Student: The target is a DUF3301 domain-containing protein from Saccharospirillum: MLSNETLILILVFAAFGAWFWHHLGIRQVALGHARRTLKEEGVQLLDQSIILARIRPCRSDETLFAFKRYYQFEFTSIGDRRFLGWVIMVGRKLEKVEMQPYNERNWLQ

The starting minibinder is: DLKELLAIQIRKFIRLIRIYAEFMRDLERYNEEAEENGTMGSEEYLRYFRRAVRYQLFLESEMARTALKMFVLIVQILAQ

A model of the two together, with the target as the first chain:
Amino acid sequence: MLSNETLILILVFAAFGAWFWHHLGIRQVALGHARRTLKEEGVQLLDQSIILARIRPCRSDETLFAFKRYYQFEFTSIGDRRFLGWVIMVGRKLEKVEMQPYNERNWLQ
Amino acid sequence: DLKELLAIQIRKFIRLIRIYAEFMRDLERYNEEAEENGTMGSEEYLRYFRRAVRYQLFLESEMARTALKMFVLIVQILAQ
Repeated sequence: MLSNETLILILVFAAFGAWFWHHLGIRQVALGHARRTLKEEGVQLLDQSIILARIRPCRSDETLFAFKRYYQFEFTSIGDRRFLGWVIMVGRKLEKVEMQPYNERNWLQ
Repeated sequence: DLKELLAIQIRKFIRLIRIYAEFMRDLERYNEEAEENGTMGSEEYLRYFRRAVRYQLFLESEMARTALKMFVLIVQILAQ
């Protein structure tokens, strides 16, 4: 026998479980983007980890509602200096990857 | 009693959500201050960043573990 309270608890748990699974999946996608970008740039991701620094609701081209997630990571260049980078996700889609200036090529002007 | 055990896990999970929300607000505030002060690349900030990474992963791990315990308990209750 299912009371209204029991039914509500099951629905809330199911909804939250689905959200949590979705949240964990997006972190892994963001980490993959960071690894790929850093490999292409010839620099190294420190600690193989990424942190969710900010999450905001936003509108998406595919839906009226999505979440914009700002992930932050740490990487190193040839000089052993440590730098920060960001992966910005809208839903499951990559919006962009940003990196602090880590070599002088970016300042030749 | 299985229902009592489930209630304990639910209360723990709610507490973890509140702690996580507070952490995210504190992290956001700290990052805003670091951007304003230009300290995003300092040794102090990077030390904080590494601690924050570990803490966020810890909280998410505890939330996942608690959710798993709740799932097992719900299945056991439904199997009665």

Tutor: All the structures and outcomes here are model predictions, untested by experiment.

Student: What does F49W do? The binder's F49 rests against target I51, Q72 and F73.

Tutor: It is predicted to be harmful. Tryptophan keeps those neighbors, but binder I17 loses target F16. The larger ring may shift the binder.

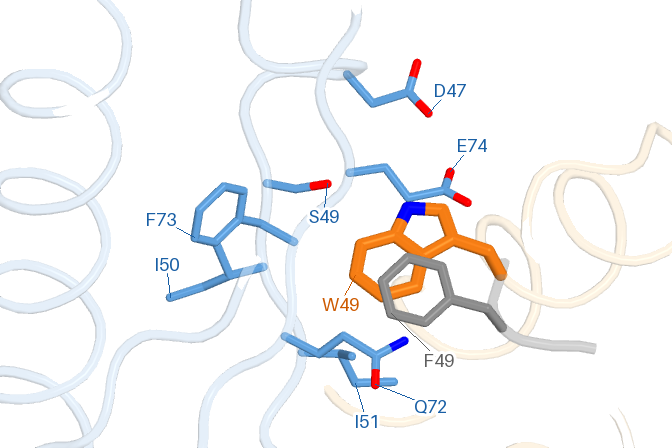
F49W near target I51, Q72 and F73, with the old side chain gray, the new one orange and the target blue. The close-ups each come from a single predicted structure, whose polar contacts are dashed; the discussion ignores those that don't recur across predictions.

Student: And E60Q? Binder E60 hydrogen-bonds to target H23 and forms a salt bridge with R27.

Tutor: The prediction is harmful, and the binder's placement becomes uncertain. Losing the charge might matter, but there are no reliable contacts to judge by.

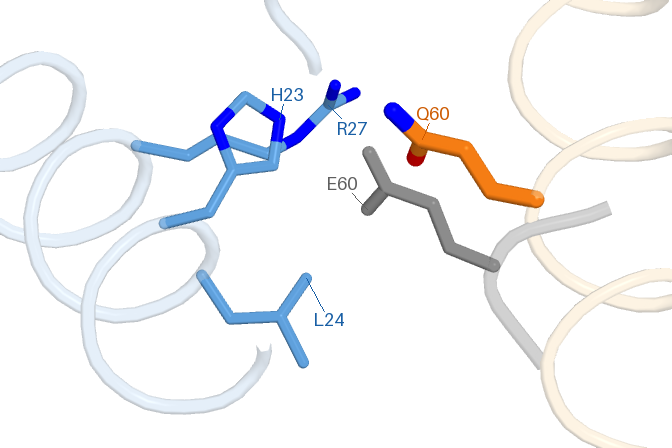
E60Q with target H23, L24 and R27.

Student: What about F71I, where the binder's ring lies against target F13?

Tutor: That is predicted to be harmless, with no gain. Isoleucine makes no lasting contact, so the ring seems dispensable. The starting design remains the baseline.

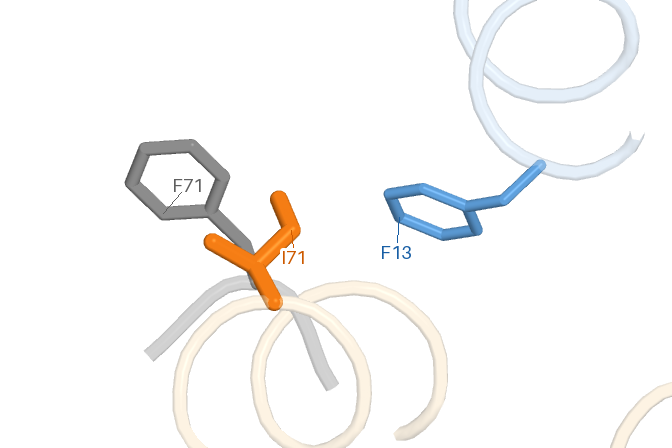
F71I beside target F13.

Student: Suppose F49R comes with A67M, whose alanine only grazes target F13?

Tutor: The pair is predicted to be helpful and becomes the baseline. R49 hydrogen-bonds to target Q72, lies against F73 and forms a salt bridge with E74. M67 reaches target F16, G17 and F20. Charge pairing and added hydrophobic packing could both contribute.

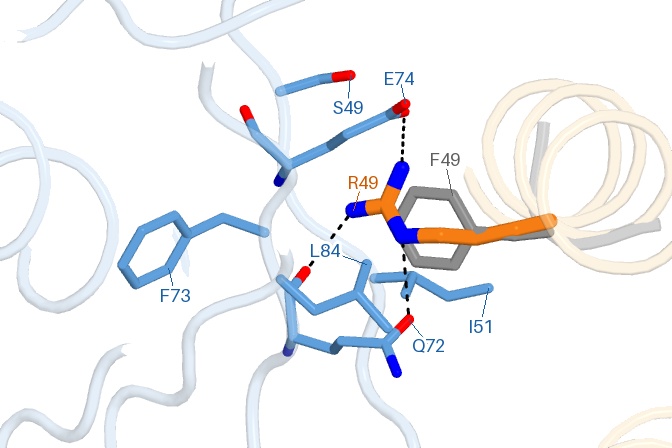
F49R with target Q72, F73 and E74.

Student: How do N31I and Q56Y fare? Binder N31 brushes target A53, while Q56 contacts I51 and hydrogen-bonds to R27 and the L52 backbone.

Tutor: They are predicted to be very harmful. I31 meets A53, but Y56 merely leans on R27. Losing glutamine's hydrogen bonds and packing is a plausible cause, though neither replacement is isolated.

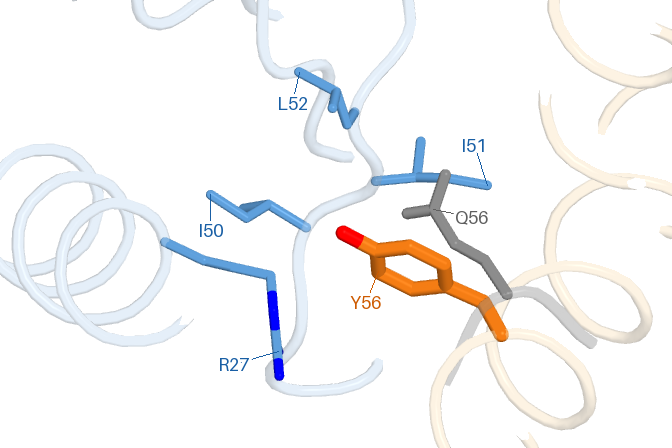
Q56Y with target R27, I51 and L52.

Student: What of E32Q, I74L and L78M? Binder E32 skims target R54, I74 touches F13, and L78 touches L2 and I10.

Tutor: Together they are predicted to be harmless, and the baseline stays. No new side chain holds a steady contact, suggesting the old contacts contribute little.

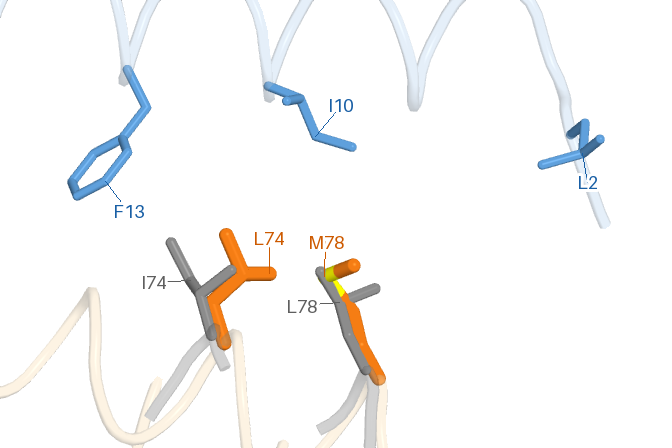
I74L and L78M near target L2, I10 and F13.

Student: And L46F? The binder's leucine sits against target R82.

Tutor: This replacement is predicted to be helpful and joins the baseline. F46 spans target E74, R82 and L84, and binder M40 regains contact with L84. The broad ring probably covers both the leucine and the charged residues' carbon stems better.

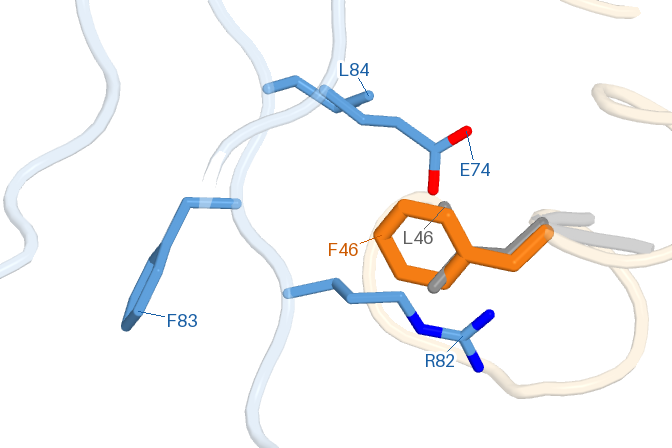
L46F with target E74, R82 and L84.

Student: What happens with A52L and M67V? Binder A52 hardly reaches target I51, and M67 nestles against F16 and F20.

Tutor: The pair comes out as harmless in the prediction, and is not kept. L52 still only skims I51, and V67 just brushes G17. Methionine's reach therefore looks optional, although new contacts from binder M24 and I74 may compensate.

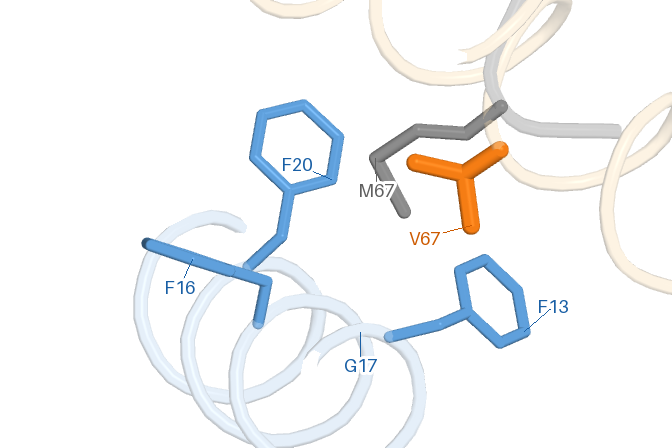
M67V near target F16, G17 and F20.

Student: Binder M24 touches target L52. What does M24W do?

Tutor: It is predicted to be very harmful. W24 contacts target H23, L52 and I55, but binder E28 loses its packing on R54, as does R49 on Q72. The rigid bulk may push its neighbors out of place.

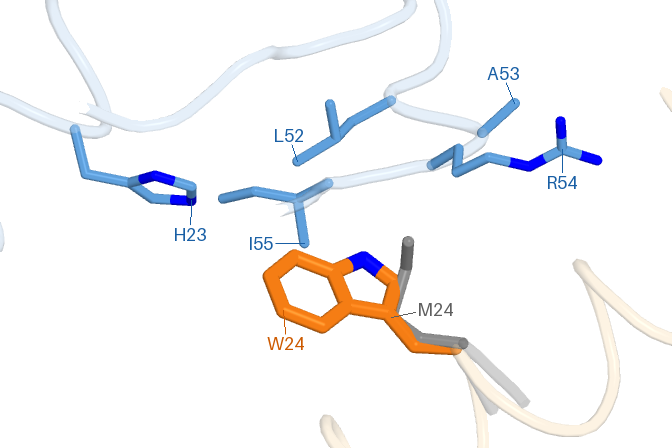
M24W among target H23, L52 and I55.

Student: And E32D, where the binder's glutamate has no stable partner?

Tutor: The prediction is harmless, and the baseline keeps E32. Aspartate gains a salt bridge with target R54, but water may compete with it enough to cancel any benefit.

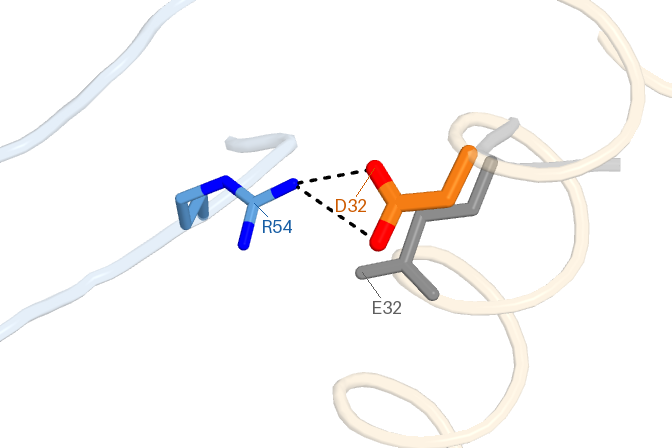
E32D beside target R54.

Student: What if E32D comes with E35R and E60N? Binder E35 also lacks a partner, while E60 touches target L24 and pairs with R27.

Tutor: The trio is predicted to be helpful and is the new baseline. D32 pairs with R54, R35 sits near that same positive charge, and N60 keeps L24 but loses the salt bridge, which is apparently not essential. Binder L6 and I10 gain target L9, and I10 also V12, so the binder may settle better. No single replacement can take the credit.

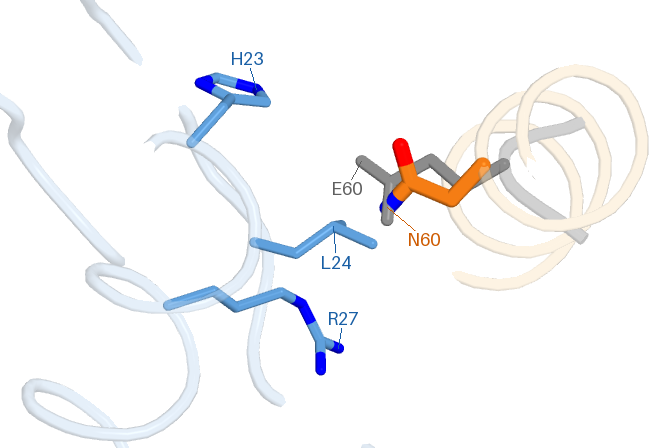
E60N with target H23, L24 and R27.

Student: How about E28W, R49Y and M67H? Binder E28 touches target R54 and pairs with R56. R49 bonds to S49, Q72 and E74, and M67 contacts F13, F16 and G17.

Tutor: These are predicted to be very harmful. W28 keeps R54, Y49 keeps a backbone bond to Q72, and H67 bonds to the F13 backbone. However, the salt bridges from positions 28 and 49 vanish, and a polar ring enters a hydrophobic patch. Any of these could be responsible.

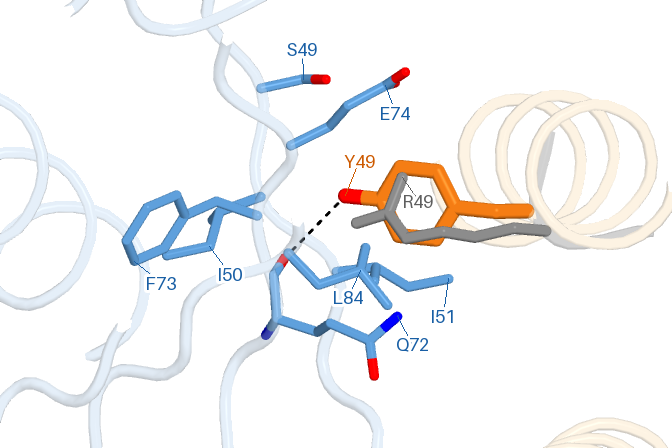
R49Y with target S49, I51, Q72 and E74.

Student: And M24S, R49M and R50K? Binder M24 lies along target L52, A53 and R54, R49 has those same bonds, and R50 pairs with E74.

Tutor: The predicted effect is harmful. S24 loses steady contact, M49 touches only I51, and K50 barely reaches D47. Giving up both salt bridges to E74, along with methionine's packing, probably explains it.

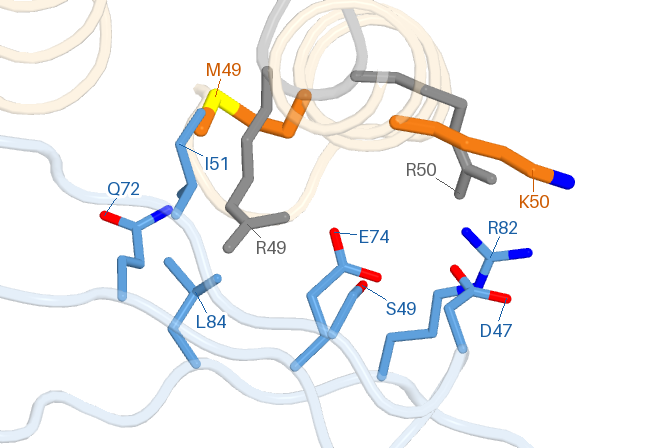
R49M and R50K near target D47, I51, Q72 and E74.

Student: What about F46E with R49K? Binder F46 covers target E74, R82 and L84, beside R49's bonds to S49, Q72 and E74.

Tutor: This design is predicted to be very harmful. E46 pairs with R82 but sits near negative E74. K49 keeps the S49 backbone bond, yet loses the Q72 hydrogen bonds and the salt bridge. Charge alone seems a poor substitute for the ring and arginine's branched tip.

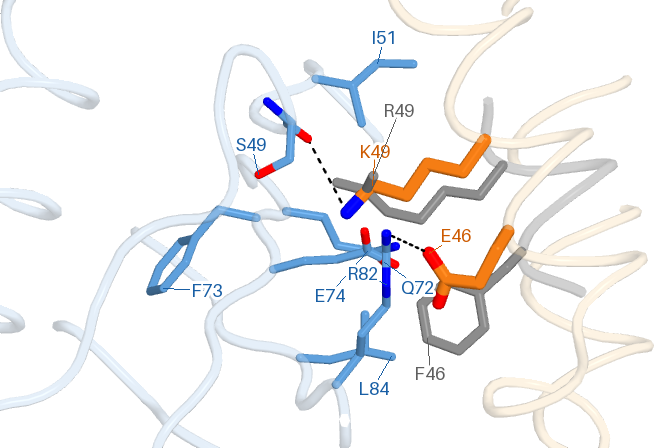
F46E and R49K with target S49, Q72, E74 and R82.

Student: Does K69E matter? That binder lysine has no lasting target contact.

Tutor: It is predicted to be harmless, and is left out. Glutamate finds no partner either, which probably makes the charge reversal unimportant.

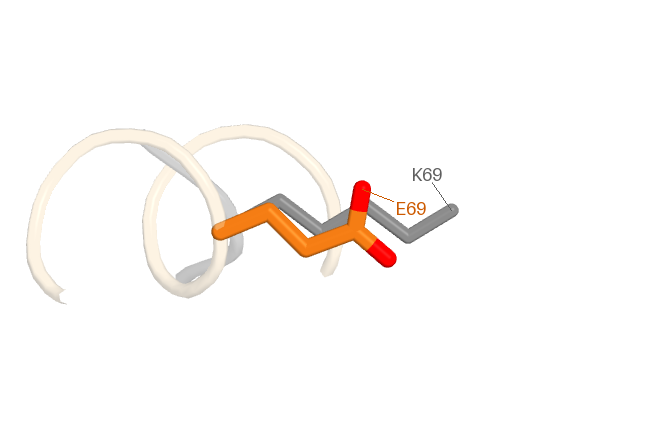
K69E, with no target residue close enough to draw.

Student: And A7L, where the binder's alanine touches target L9?

Tutor: That too is predicted to be harmless, leaving the baseline unchanged. Leucine still meets L9, and binder K3 gains a hydrogen bond to target S3, but neither seems to add much.

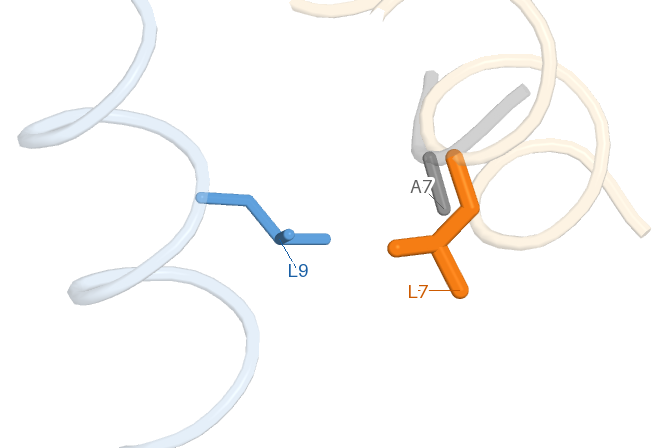
A7L beside target L9.

Student: Which design is best overall?

Tutor: The one carrying E32D, E35R, L46F, F49R, E60N and A67M. It is predicted to be far better than the start, with a confidently modelled interface: DLKELLAIQIRKFIRLIRIYAEFMRDLERYNDEARENGTMGSEEYFRYRRRAVRYQLFLNSEMARTMLKMFVLIVQILAQ

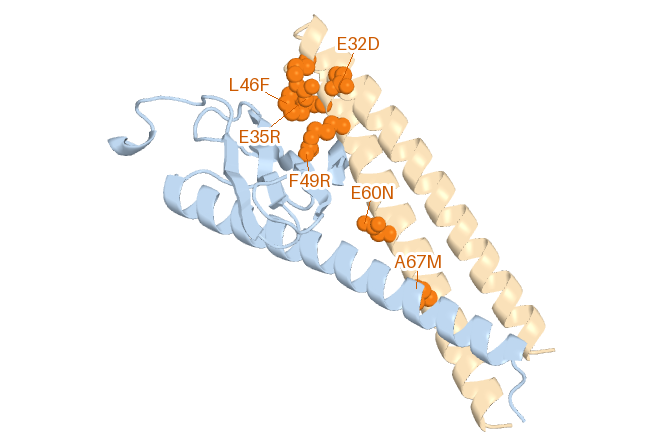
The final complex, with the target pale blue, the binder pale orange and side chains that differ from the start as orange spheres.

Student: What does this target want from a binder?

Tutor: On the target's strands, the predictions favor an aromatic ring at binder position 46, over E74, R82 and L84, and arginine at 49, bonding to Q72 and E74. They also favor keeping binder R50 near E74, flexible M24 against L52, acidic E28 near R56, and Q56 bonded to the L52 backbone. Apart from positions 24 and 46, that evidence comes mostly from combined replacements.

The target's hydrophobic helix, from L9 to F20, suits nonpolar partners such as binder I10, F13 and M67, though positions 7, 67, 71, 74 and 78 tolerate some nonpolar swaps. At binder position 60, asparagine works in combination, while glutamine alone fares poorly.

The predictions argue against tryptophan at 24 or 49, and against combinations that put acid at 46, tyrosine at 56, or strip away the salt bridges to target E74.